# Editing a nanobody against a MoaD/ThiS family protein

The target, a MoaD/ThiS family protein from Euryarchaeota: MVKVKLFANFREIAGKKEIEIDAKDTEELLEKLAKIYPEFKKLYDYAILMVNGNIAKSNVKLKKDDTVAIFPPLSGG

The starting nanobody: QVQLVESGGGSVQAGGSLRLSCAASGSVSSINLMGWFRQAPGKEREGVAALLRGSDDTYYANSVKGRFTVSLDNAKNTVYLQMNSLKPEDTALYYCAAIIRTRGGSGWRNYDVYWGQGTQVTVSA

Here is the predicted structure of the unmutated complex.
């Protein structure tokens, strides 16, 4: 399972700080999250992903026990 | 363009404390996320702590949680990293980063990352 840390608007929509999901890469991860929480998709265009503390600029393959942090765009900005 | 200037690095014995500072200048109103990354010799750069502007949300790597605290002074556009209970494993070059949303990109990759030059932290046993 991949640990997904949810920040700000993602956390507010999900009602929790963390979720565990199986995914082979970050693109599949985002797709699965959007199936659970459809409102996530509105935030994806400007979301920032960090995989094991590394900023993801492209699709990143995921392994068991990897951590993915997802941050929404700046509110009010 | 954003310019980042780190300070506060140095040498300390295990159990000690250091406080890093990173002052941002330039187009700072566009900064979405500010944080600290580190790179030890022979290792990949890793995120240490990050703070989402306009919220209380903070990210910490599991290895530093409970020991490091990130904070932001919005008036000075300066992010701080308070590092307590330092261990030899914390020895690394510490980089400040600012992440800025870019317009018109595709998907979750619509941002630019600006890096400082780094400040060395060395923790001796």
């Amino acid at each position: 399972m991949v640990k997904v840390k949810l920040f700000a608007n993602f956390r507010e929509i999900a009602g929790k700080k963390e979720i565990e999901i199986d995914a082979k890469d970050t693109e599949e991860l985002l797709e699965k999250l959007a199936k659970i929480y459809p409102e996530f998709k509105k935030l994806y265009d400007y979301a920032i992903l960090m995989v094991n503390g590394n900023i993801a600029k492209s699709n990143v393959k995921l392994k068991k026990d990897d951590t993915v942090a997802i941050f929404p765009p700046l509110s009010g900005g | 363009q954003v310019q980042l200037v780190e300070s506060g690095g140095g040498s300390v014995q295990a159990g000690g404390s250091l406080r890093l500072s990173c002052a941002a200048s330039g187009s700072v109103s566009s900064i979405n996320l500010m944080g600290w990354f580190r790179q030890a010799p022979g290792k990949e750069r890793e995120g240490v702590a990050a703070l989402l502007r306009g919220s209380d949300d903070t990210y910490y790597a599991n290895s530093v949680k409970g020991r490091f605290t990130v904070s932001l002074d919005n008036a000075k556009n300066t992010v701080y990293l308070q590092m307590n209970s330092l261990k030899p494993e914390d020895t690394a070059l510490y980089y400040c980063a600012a992440i800025i949303r870019t317009r018109g990109g595709s998907g979750w990759r619509n941002y630019d990352v600006y890096w400082g030059q780094g400040t060395q932290v060395t923790v001796s046993a």

The site centers on target strand residues F7, I48, M50 and F71 and the neighboring loops. Nanobody N32 and L33 (CDR1) meet target I48, F71, P72 and L74, while D57 and Y59 (CDR2) flank target F7. CDR3 spreads across target Y46 and the loop from I55 to N59.

All structures and effects on binding are estimates from a structure prediction model, not measurements. Numbering is sequential along each chain, rather than by an antibody scheme, and residues belong to the nanobody unless marked as the target's. Each mutant is built on and compared with the incumbent, the best design so far.

## Y59W

The CDR2 edit Y59W is predicted to boost binding. Tyrosine lies against target F7, M50, A69 and F71; tryptophan exchanges target A69 for G53 and keeps the rest. Its broader ring probably covers this nonpolar patch more fully. Elsewhere, Y111 shifts its side-chain contact from target K57 to A56. This mutant becomes the incumbent.

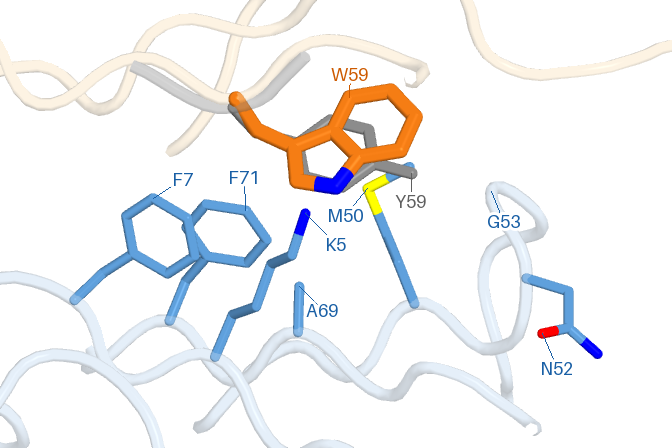
Y59W beside target F7, M50, G53, A69 and F71, with the old side chain gray, the new one orange and target residues blue. Only one of the repeated predictions is pictured each time, with dashes for its possible hydrogen bonds; some don't hold up in repeat predictions, and the text doesn't count them.

## S55D+R109Q

Together, S55D in CDR2 and R109Q in CDR3 are predicted to diminish binding. Position 55 only grazes target A8 either way. R109 hovers near target E27 and K57 to N59, whereas glutamine rests on target K57. N32 also loses target I48. Removing positive charge near a glutamate may hurt, but the two edits cannot be separated, and both are dropped.

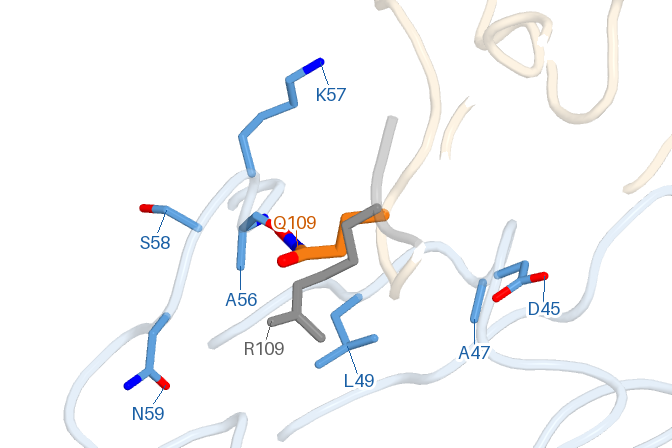
R109Q near target D45, L49, K57 and S58.

## R109V

On its own, R109V is predicted to diminish binding. Valine merely brushes target D45 and K57, and L52 loses target F71. A short, branched hydrocarbon seems poorly suited to these polar surroundings, so arginine stays.

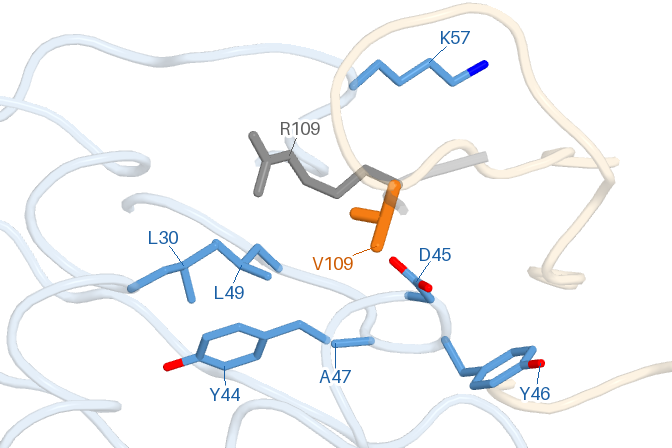
R109V near target Y44, D45 and K57.

## W59I

For W59I, the prediction is greatly diminished binding. The model finds no reliable placement for the nanobody, so the new contacts are unknown. Isoleucine is hydrophobic, but probably too compact to replace a flat ring spanning target F7, M50, G53 and F71.

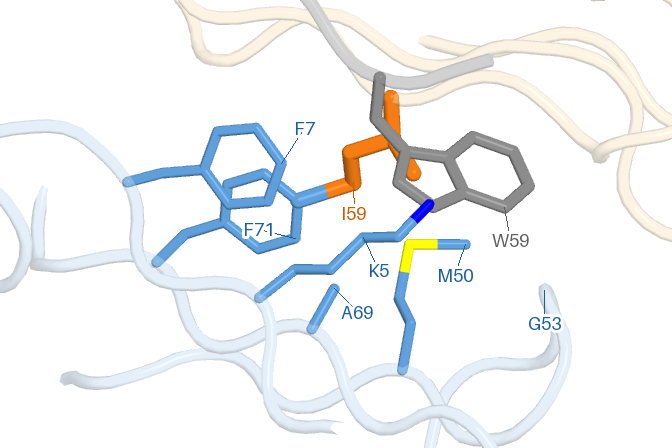
W59I with target F7, M50, G53 and F71.

## W59M

W59M is predicted to diminish binding sharply, again without a trustworthy complex. Methionine is more flexible than isoleucine, yet also lacks a ring. The results at this position suggest that the patch around target F7 and F71 needs aromatic area as well as hydrophobicity. W59 remains.

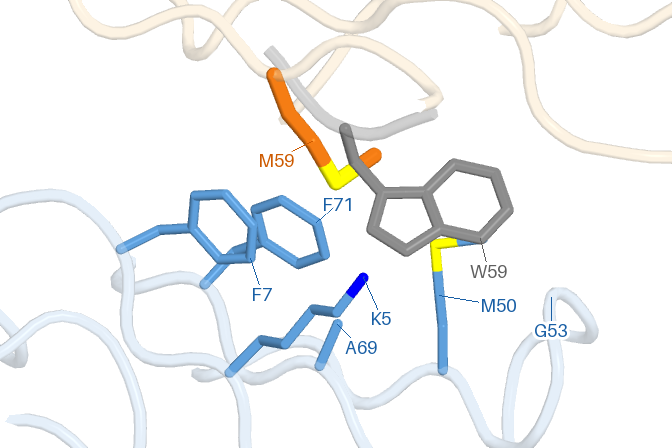
W59M with target F7, M50, G53 and F71.

## R109Y

R109Y leaves predicted binding about the same. Tyrosine turns arginine's glancing contacts into a hydrogen bond with target T26 and packing along target A56 to N59. Meanwhile, N32 loses its hydrogen bond to the backbone of target L74. Gains and losses may cancel, and positive charge appears dispensable given a long, polar-tipped substitute. The incumbent stands.

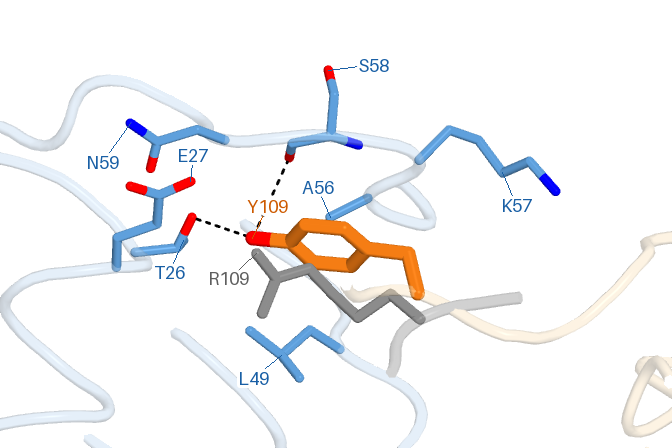
R109Y beside target T26, E27 and A56 to N59.

## L33Y

The CDR1 edit L33Y is predicted to diminish binding severely. Leucine nestles against target I48 and F71, while the mutant yields no dependable arrangement. A larger, rigid ring with a hydroxyl may not fit this nonpolar space, and leucine is retained.

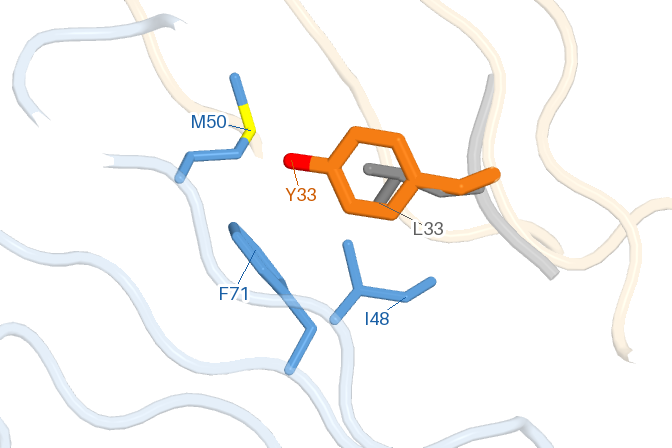
L33Y with target I48, M50 and F71.

## I99V

I99V, in CDR3, is predicted to boost binding. Both side chains touch target I48 and I55, so local contacts do not explain the gain. Further away, D57 adds packing with target A8, and W108 trades target L30 for T26 and K57. Removing one carbon may let the loops settle differently. The incumbent now carries Y59W+I99V.

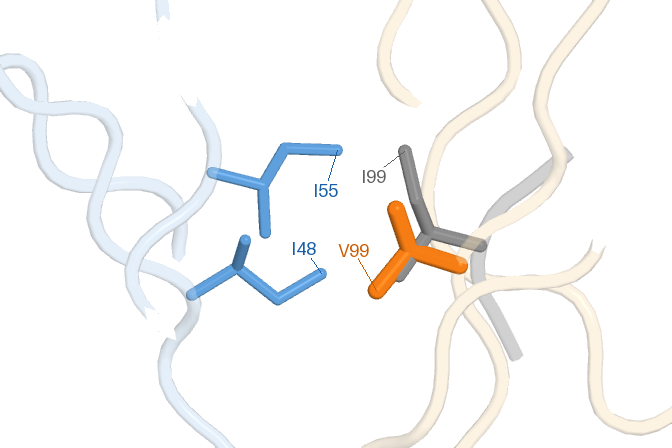
I99V against target I48 and I55.

## G107R

With G107R in CDR3, predicted binding hardly changes. Glycine has no lasting contact; arginine reaches target L30 and Y44 and hydrogen-bonds to the latter's backbone. However, R109 gives up its own bond to that backbone, and Y111 loses target A47. One arginine seems simply to take over from another, and the edit is not kept.

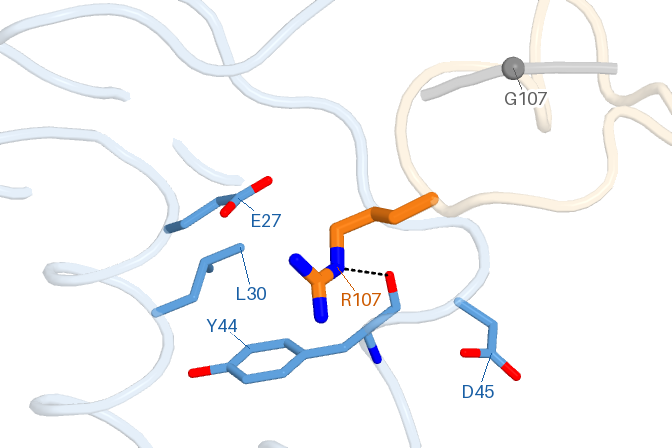
G107R near target L30 and Y44, with the old nanobody overlaid on the new pose.

## T58N+R109L

Combining T58N in CDR2 with R109L is predicted to diminish binding. Position 58 stays at the fringe of target F7. Leucine lies against target L49, K57 and S58 but cannot supply arginine's hydrogen bond to the target Y44 backbone. N32 also loses contacts with target I48, P72 and P73. Neither edit can be blamed individually, and neither is carried forward.

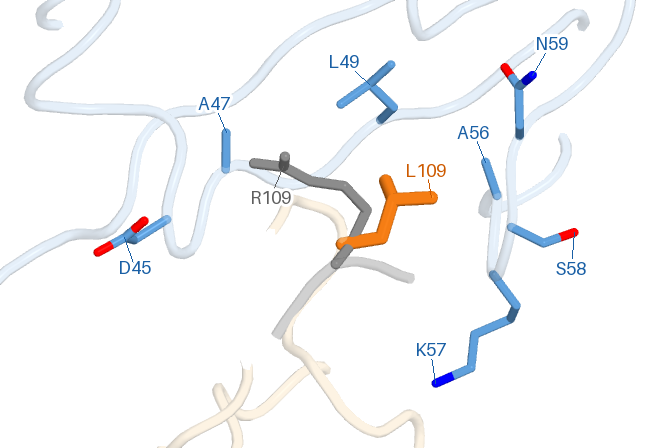
R109L beside target L49, K57 and S58.

## N110E

A large drop in binding is predicted for the CDR3 edit N110E. Asparagine hydrogen-bonds to target D45, including its backbone, and rests against target Y46. Glutamate holds no consistent contact, plausibly because it cannot donate those bonds and is repelled by the aspartate. N32 also loses its hold on target P72 to L74. N110 stays.

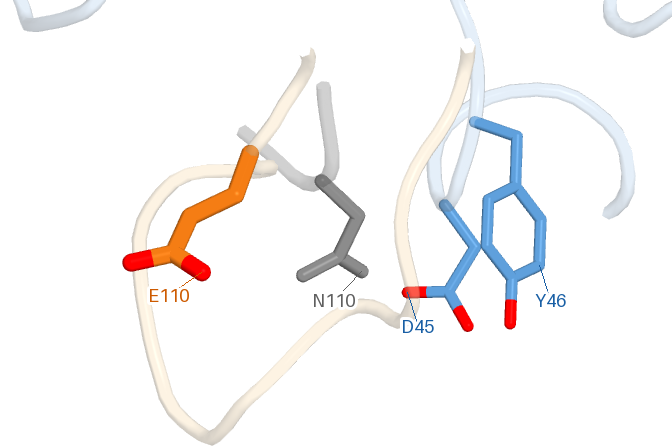
N110E near target D45 and Y46.

## D57E+W59Y

The CDR2 pair D57E+W59Y is predicted to diminish binding greatly. Glutamate preserves aspartate's packing with target F7 and A8, its hydrogen bond to the target A8 backbone and its salt bridge with target R11. Tyrosine resumes its original contacts. Undoing Y59W probably contributes, but the contacts do not explain so large a loss, and D57E is never tested alone. The incumbent is unchanged.

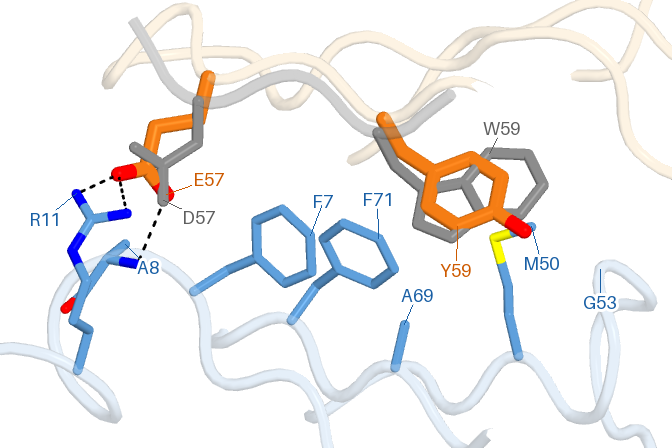
D57E+W59Y with target F7, A8, R11, M50 and F71.

## T102I+W108Y

In CDR3, T102I+W108Y is predicted to boost binding. Position 102 only skims target Y46 before and after. Like tryptophan, Y108 lies along target A56 to N59 and hydrogen-bonds to target E27, but it also bonds to target T26. R109 gains a salt bridge with target E27, while N110 loses its bond to the target D45 backbone. A hydroxyl plausibly suits this polar edge, though neither edit is isolated. Both join the incumbent.

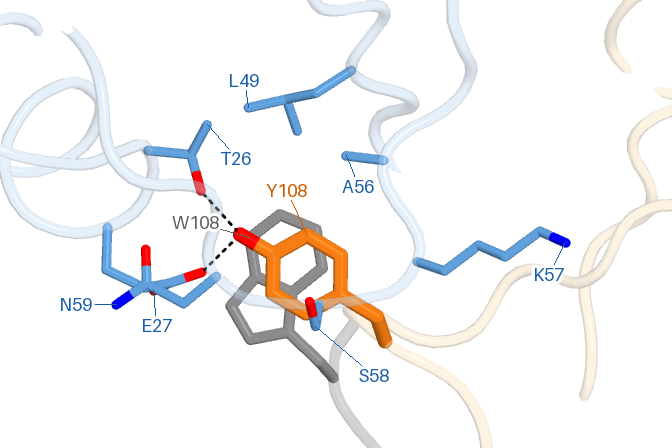
W108Y beside target T26, E27 and A56 to N59.

## Y111F

Y111F, in CDR3, is predicted to diminish binding. Tyrosine touches target A47, I48, I55 and A56 and hydrogen-bonds to the backbone of target L49 and A56. Phenylalanine keeps target I48 and I55 but forfeits those bonds, engaging target K57 instead. Y108 also loses its bond to target T26. The hydroxyl appears to anchor the ring, so Y111 is retained.

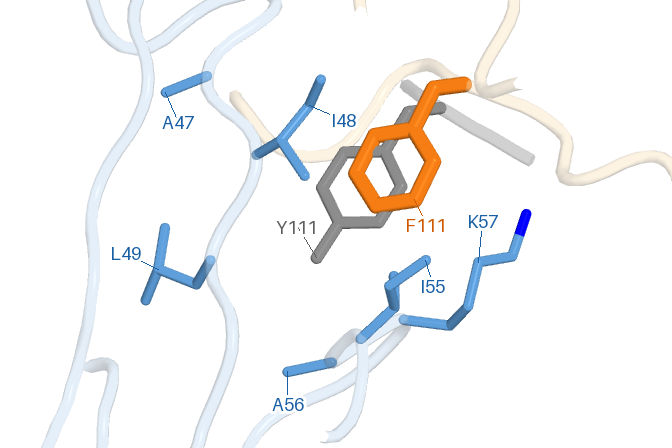
Y111F with target A47 to L49 and I55 to K57.

## R103K

The CDR3 edit R103K has little predicted effect on binding. Both positively charged side chains make only passing contact with target Y46, suggesting a peripheral position. A new salt bridge between D112 and target K57 brings no evident benefit, and the incumbent holds.

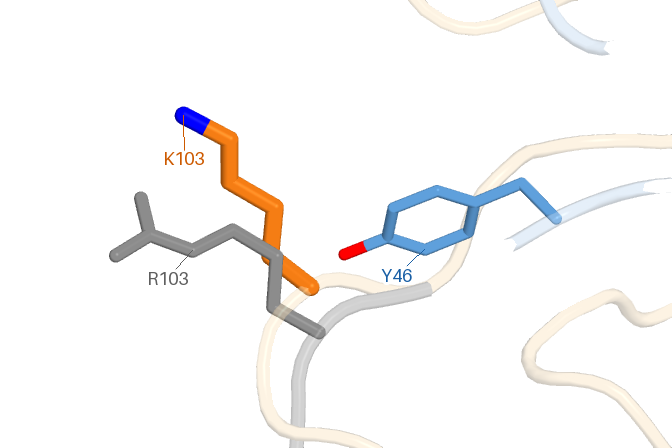
R103K near target Y46.

## A50Q

A50Q, in CDR2, is predicted to diminish binding substantially. Alanine scarcely reaches target M50, whereas glutamine presses against it. Y108 loses target A56 and K57, and R109 loses its salt bridge with target E27. The longer, polar side chain may crowd a nonpolar spot and disturb the fit elsewhere. Alanine stays.

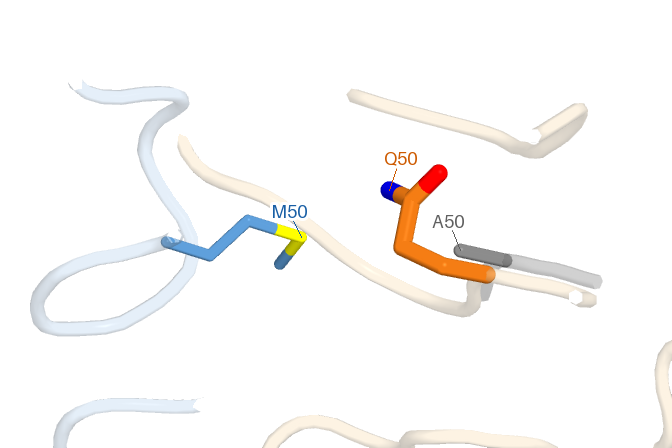
A50Q beside target M50.

## The final design

The best design carries Y59W+I99V+T102I+W108Y. Together these edits are predicted to boost binding greatly over the start, with a confidently modelled interface.

Its sequence: QVQLVESGGGSVQAGGSLRLSCAASGSVSSINLMGWFRQAPGKEREGVAALLRGSDDTWYANSVKGRFTVSLDNAKNTVYLQMNSLKPEDTALYYCAAVIRIRGGSGYRNYDVYWGQGTQVTVSA

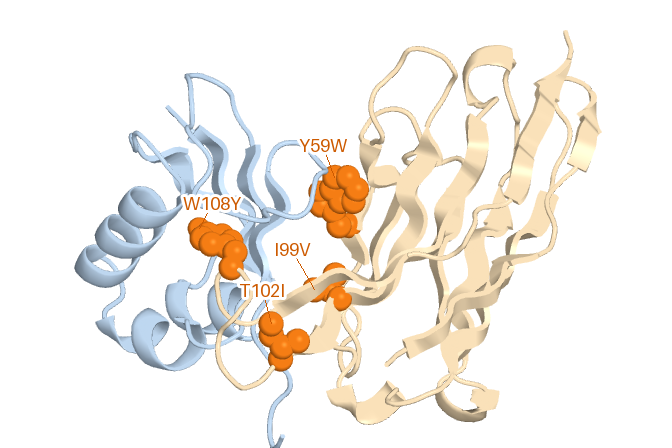
The final complex, with the target pale blue, the nanobody pale orange and side chains that differ from the start as orange spheres.

## What this target wants

On the nonpolar core, the predictions favor a broad aromatic at 59, with tryptophan the best tried, over target F7, M50 and F71. Nearby positions suit smaller side chains: leucine at 33, alanine at 50 and valine at 99. Framework F37 and CDR3 V113 help cover target I55.

Around that core, they favor well-placed polar groups. Y111 bonds to the target backbone, neutral N110 lies beside target D45 and Y46, and Y108, tested only alongside I102, reaches target T26 and E27. Position 109 does best with arginine or tyrosine. N32 holds the target's P72 loop, D57 pairs with target R11, and G47 bonds backbone to backbone with target G53.

The predictions argue against aliphatic residues at 59, added bulk at 33 or 50, valine at 109, negative charge at 110 and loss of the hydroxyl at 111. Extra contacts, as with G107R or A50Q, may offer nothing when they cost existing ones elsewhere.